Design review of a minibinder against a Gemella cupin domain

The site on this cupin domain-containing protein from Gemella asks a binder to cover greasy and polar surface at once. Its strands and loops place leucine, isoleucine, valine and methionine beside glycine backbone, amides and charged groups, and any polar group that loses its water needs a new partner. The binder is a 64-residue miniprotein that meets the site with two helices.

Target sequence: MKKVKLDKNALLGGIILENDKYQVVHMNLKVGNQTDSYSNDKNILLLNISGKITVSFEEEVETVNEFELLEIPAGVEHVITCLQDAQIFVVKL

Starting binder: GESPAQRRARRRRRRAAKLNGLKAKLDEYKAAGESEEIVADAQEKLDNAVEKGLQELMKDIYED

Co-folded model of the target and the binder:
Amino acid sequence: MKKVKLDKNALLGGIILENDKYQVVHMNLKVGNQTDSYSNDKNILLLNISGKITVSFEEEVETVNEFELLEIPAGVEHVITCLQDAQIFVVKL
Amino acid sequence: GESPAQRRARRRRRRAAKLNGLKAKLDEYKAAGESEEIVADAQEKLDNAVEKGLQELMKDIYED
């Protein structure tokens, strides 16, 4: 059993839990932050705790509001954009 | 050699130290009542470092 305490005031965040089975990332995003386009061989679960982000993929855009979860299938290139200061968790399985 | 996980941890520590340093400078200038020009410059440096740090974090997650 392992508990991790988050620093919700961290300027960016980072990998908070990692092992052979999964990786969990906490990210603090500010309005205007935008990633480059990325994809992964594994599925991604993106949970938005607060704020608002978009995930752009294949000419489409998904808005992810607080307490919403988005699954991003393996191999799908995507861009994350922050529209309202947000805290998100990204789980790679 | 270093494992991929060790390299990620090293990059994460370096990134955190840089961001914290820039934030501390910004806070110091605000507390000292420095000019708006000086505060804006420090803010811009922090914002740029955060943007760069975001791309580095995404690479750590996606490209290991």

All structures and effects on binding described here are computed, not measured in a laboratory.

In the starting design, helix 2 lays L54, L57, M58, I61 and Y62 along the target. On helix 1, L19 and K23 rest against target L11, and R8 forms a salt bridge with target E18. Each candidate is made from the baseline, the best design so far, and compared with it.

The first candidate, R15->A, comes out level with the baseline in predicted affinity. The helix 1 arginine only grazes target L12, so there is probably little to lose by shortening it, although the alanine variant cannot be placed reliably enough to confirm this. The mutation is not kept.

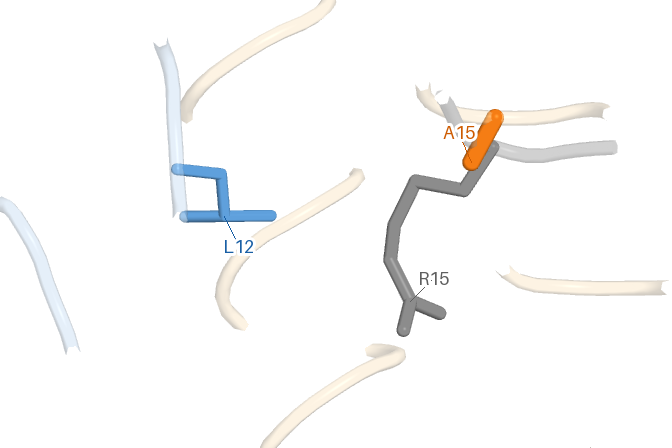
R15->A beside target L12, with the old side chain in gray, the new one in orange and the target in blue. Here and below, any dashes link polar atoms that lie close in one sampled model; the text counts only contacts that most of the models share.

The binder is next altered by Q55->S and L57->V, and its modelled grip stays about as it was. Binder Q55 hydrogen bonds to the backbone of target Q34 and D36 and also contacts T35 and Y38, whereas serine merely brushes Y38. Valine at 57 keeps target L12, G14 and M27 but falls short of V25. The lost contacts seem dispensable, unless one mutation offsets the other. Neither is carried forward.

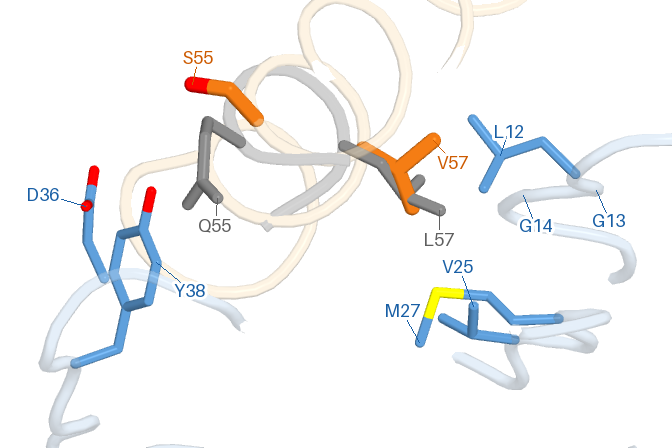
Q55->S and L57->V with target L12, G14, V25, M27, D36 and Y38.

The Y62->F candidate is predicted to be about as good a binder as the baseline. Phenylalanine sits among the same target residues as tyrosine, namely Y38, S39, N40, I44 and H78, but gives up the hydrogen bond to H78. This suggests that the hydroxyl adds little to the packing of the ring. Tyrosine stays.

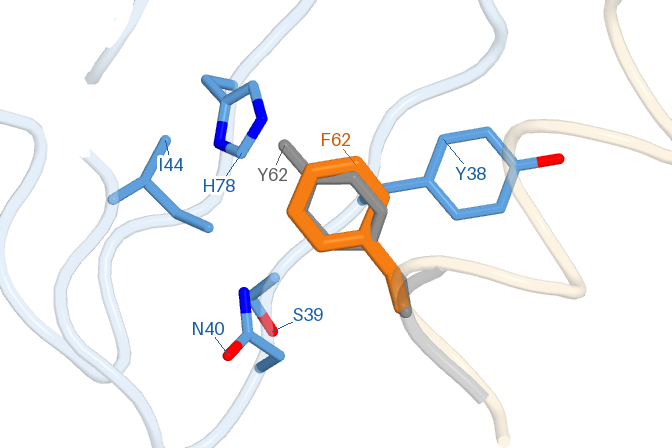
Y62->F among target Y38, S39, N40, I44 and H78.

For I61->V, the computed consequence is that binding holds. The smaller side chain still meets target V25 and adds I15, while its backbone keeps the hydrogen bond to target K92 and loses the one to N40. One branched hydrophobic residue apparently stands in for the other, and the baseline is unchanged.

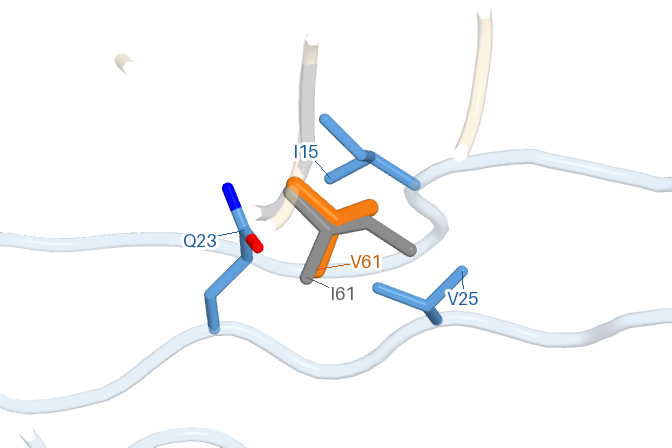
I61->V near target I15, Q23 and V25.

Consider V50->F, which is predicted to help binding greatly. Valine at this helix 2 position hardly reaches target N33. Phenylalanine spreads across the target loop residues L11, L12, K30 and N33, and elsewhere binder R12 gains a hydrogen bond to the backbone of target I15. The ring probably fills space that valine leaves open, covering the leucines and the hydrocarbon part of the lysine. This candidate becomes the baseline.

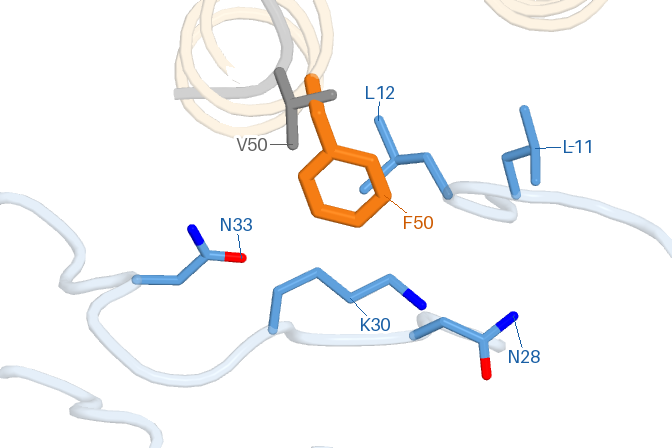
V50->F with target L11, L12, N28, K30 and N33.

Modelling suggests that, with E63->L, the binder gains affinity. Both side chains lie against target Y38, and binder Q55 loses its hydrogen bond to the backbone of target Q34, so the contacts alone do not explain the gain. Leucine may simply be a better neighbour for an aromatic ring than a carboxylate that prefers water. L63 joins F50 in the baseline.

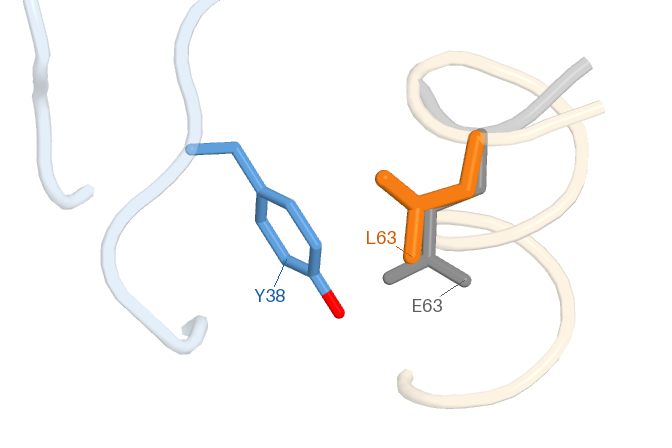
E63->L beside target Y38.

The Y62->E candidate shows a large loss of predicted affinity. Glutamate keeps only target Y38, giving up S39, N40, I44 and H78. Binder L54 and Q55 pick up contacts around target T35, but binder L57 parts from target L12, and L63 from target Y38. A charged, flexible side chain seems a poor replacement for the ring in this pocket, and it is not kept.

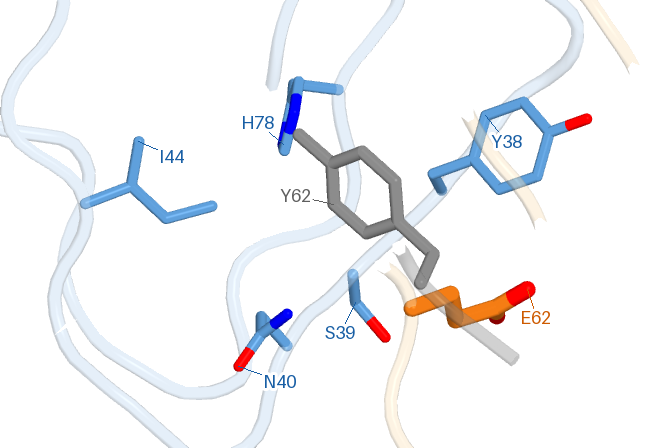
Y62->E with target Y38, S39, N40, I44 and H78.

Altering the binder by L57->M and I61->N loosens its expected grip severely. In the baseline, L57 covers target L12, G14 and M27, and I61 covers target V25. The candidate has no trustworthy bound structure, so its new contacts are unknown. A polar amide facing hydrophobic strand surface is a plausible cause, but the methionine could share the blame. Both mutations are dropped.

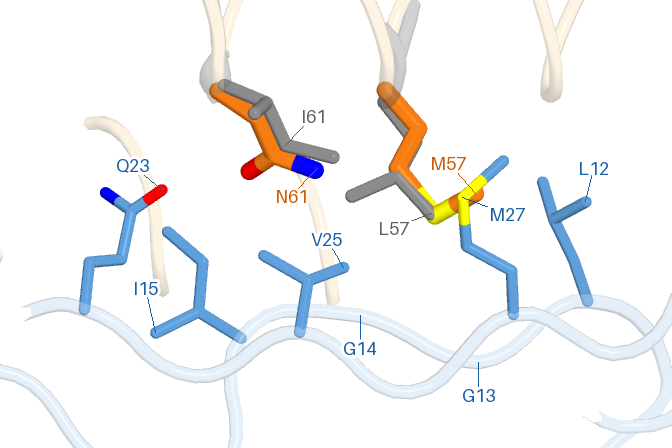
L57->M and I61->N with target L12, G14, I15, V25 and M27.

The Y62->L candidate is predicted to be a far worse binder than the baseline. Where the leucine sits is uncertain, so it cannot be compared directly with tyrosine's fit between target Y38, I44 and H78. Since phenylalanine is tolerated in the starting design, the likely lesson is that this pocket needs the reach and flat shape of a ring as well as hydrophobicity. The baseline stands.

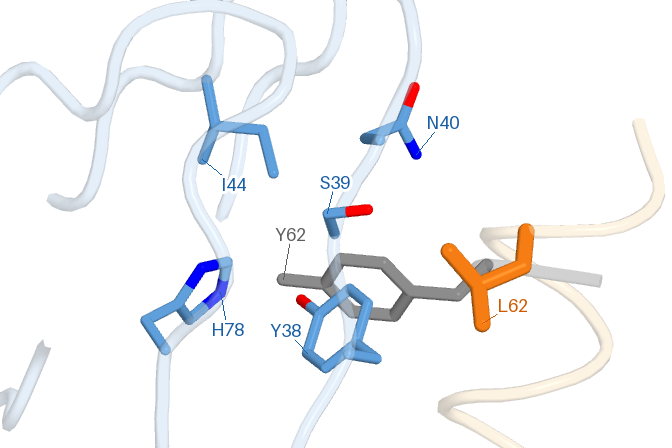
Y62->L with target Y38, S39, N40, I44 and H78.

With Y62->W, computed binding worsens sharply. Tryptophan retains target Y38, S39, I44 and H78, including a hydrogen bond to H78, and trades N40 for V90. Target I15 meanwhile gains binder I61 and loses binder R8. These modest shifts do not account for so large a drop, though the double ring may be too bulky to sit comfortably. Tyrosine is retained.

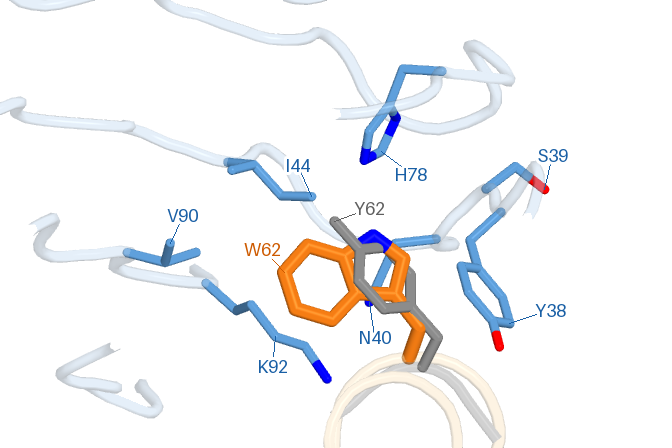
Y62->W among target Y38, S39, N40, I44, H78, V90 and K92.

Take D60->I together with I61->T, a pair predicted to hurt binding badly. Aspartate 60 only skims target I15 and Q23, and isoleucine settles onto I15. Threonine 61 keeps target V25 and the backbone hydrogen bond to K92 while adding M27 and V90, which may leave its hydroxyl in unfavourably greasy surroundings. Binder R8 also loses its packing against target I15, R12 its hydrogen bond to that residue, and F50 its contact with target N33. The two mutations cannot be judged separately, and neither is kept.

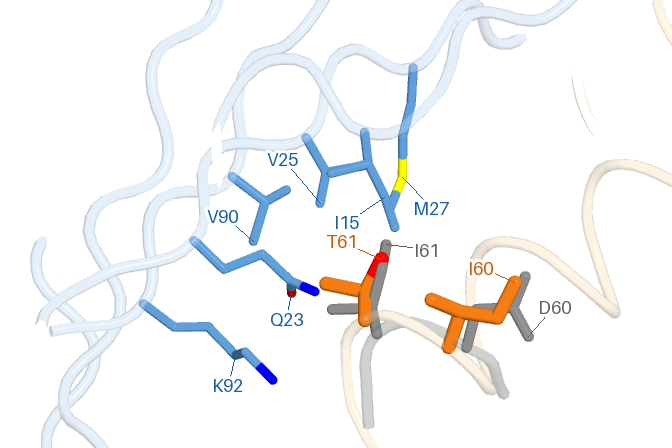
D60->I and I61->T with target I15, Q23, V25, M27, V90 and K92.

Modelling suggests that, upon A5->E and R15->D, the binder loses affinity. Alanine 5 lightly touches target E18, and glutamate there brings like charges together. Aspartate 15 has no lasting contact, where arginine grazes target L12. Elsewhere on helix 1, the R8 packing and R12 hydrogen bond to target I15 disappear, and L19 leaves target L12. Repulsion may be nudging this helix away, though the charge reversal at 15 could contribute too. The baseline is unchanged.

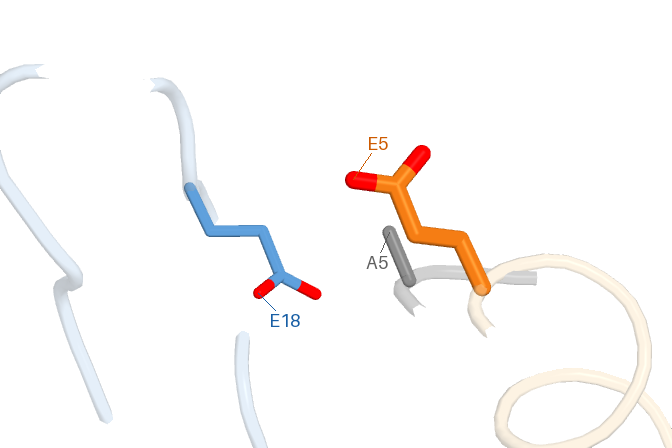
A5->E beside target E18.

The Y62->Q candidate brings a steep fall in predicted affinity. Like glutamate, glutamine contacts only target Y38 and abandons the rest of the pocket. Binder L54 and Q55 again gain contacts around target T35, and L63 again loses target Y38. Because the neutral amide also fares poorly, the missing ring is a likelier explanation for both results than charge alone. The mutation is set aside.

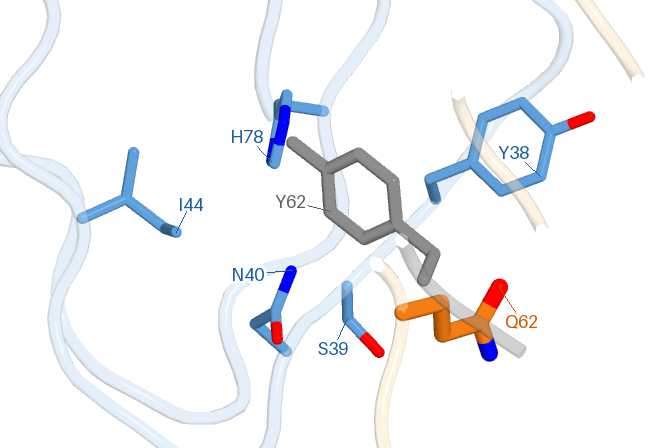
Y62->Q with target Y38, S39, N40, I44 and H78.

When the binder is altered by R8->H and G53->L, its modelled grip tightens. Histidine 8 stays against target I15 and replaces the salt bridge to target E18 with packing and a hydrogen bond. Leucine 53, like the glycine before it, makes only glancing contact with target L12. Binder R12 gains target G13, and binder I61 gains target I15. The shorter histidine may let the binder settle closer, and leucine may steady helix 2 better than glycine does, but neither effect is isolated. Both mutations enter the baseline.

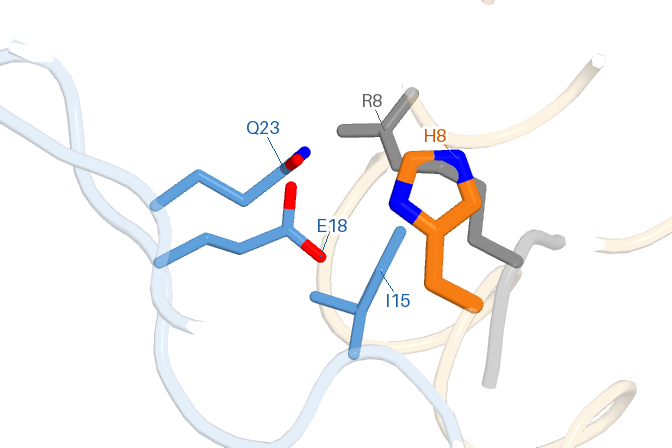
R8->H with target I15, E18 and Q23.

The candidate carrying R12->Q and F50->P is expected to bind far less well than the baseline. Binder R12 lies along target G13, G14, I15 and I16 and hydrogen bonds to the I15 backbone, while F50 covers target L12, K30 and N33. No dependable placement emerges for their replacements. Proline removes the ring and probably disturbs helix 2, and glutamine lacks arginine's reach, so either could be responsible. Neither is adopted.

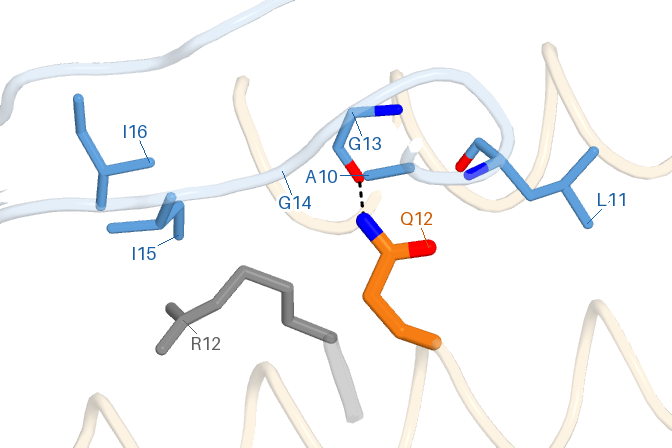
R12->Q with target A10, L11, G13, G14, I15 and I16.

For L54->F with Y62->W, the predicted consequence is much weaker binding. Phenylalanine 54 keeps leucine's contacts with target L12, L29 and N33 and adds Q34. Tryptophan 62 holds most of the pocket, reaches target I80 and exchanges packing against N40 for a backbone hydrogen bond. Binder F50 gains target L11 and M58 gains target M27, while H8 loses its packing against target E18. The contacts give no clear reason for the loss. Tryptophan is the likelier culprit, since it is damaging alone, which leaves the effect of F54 unresolved. Both are discarded.

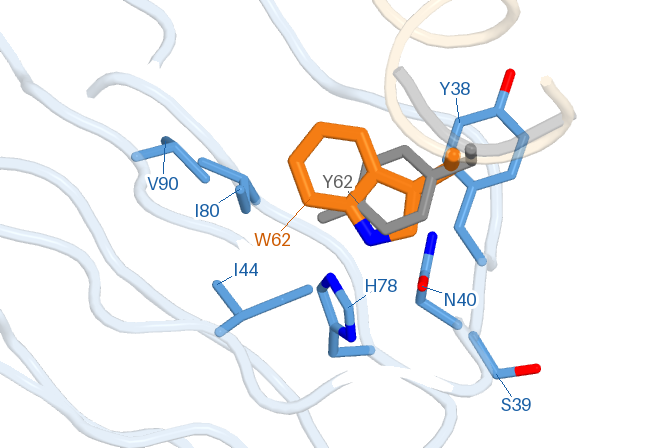
Y62->W among target Y38, S39, N40, I44, H78, I80 and V90.

The best design overall carries R8->H, V50->F, G53->L and E63->L. It is predicted to bind far better than the start, and its interface is modelled with confidence.

Final binder: GESPAQRHARRRRRRAAKLNGLKAKLDEYKAAGESEEIVADAQEKLDNAFEKLLQELMKDIYLD

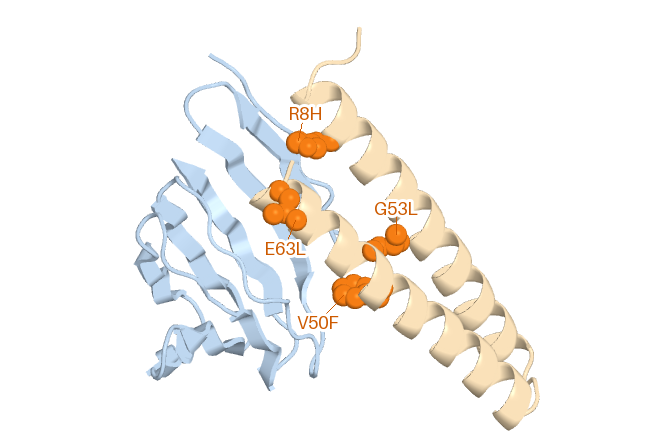
The whole final complex, with the target in pale blue, the binder in pale orange and the side chains that differ from the start as orange spheres.

Against this target, the predictions favor a hydrophobic face on helix 2 with an aromatic ring near each end. Binder position 50 does much better with phenylalanine than valine, covering target L12, K30 and N33. Position 62 wants tyrosine, or probably phenylalanine, in the pocket by target Y38, I44 and H78. Between them, binder L54, L57, M58 and I61 supply the packing, with valine tolerated at 57 or 61 in the starting background, and leucine is preferred to glutamate at 63. On helix 1, the favored design has R12 along the target backbone at I15, L19 on target L11 and L12, and H8 against target E18, this last supported only in combination with L53.

The predictions argue against glutamate, glutamine, leucine and tryptophan at binder position 62. With less certainty, because these mutations come in pairs, they also discourage polar side chains at 61, acidic ones at 5 and 15, proline at 50 and the loss of arginine at 12.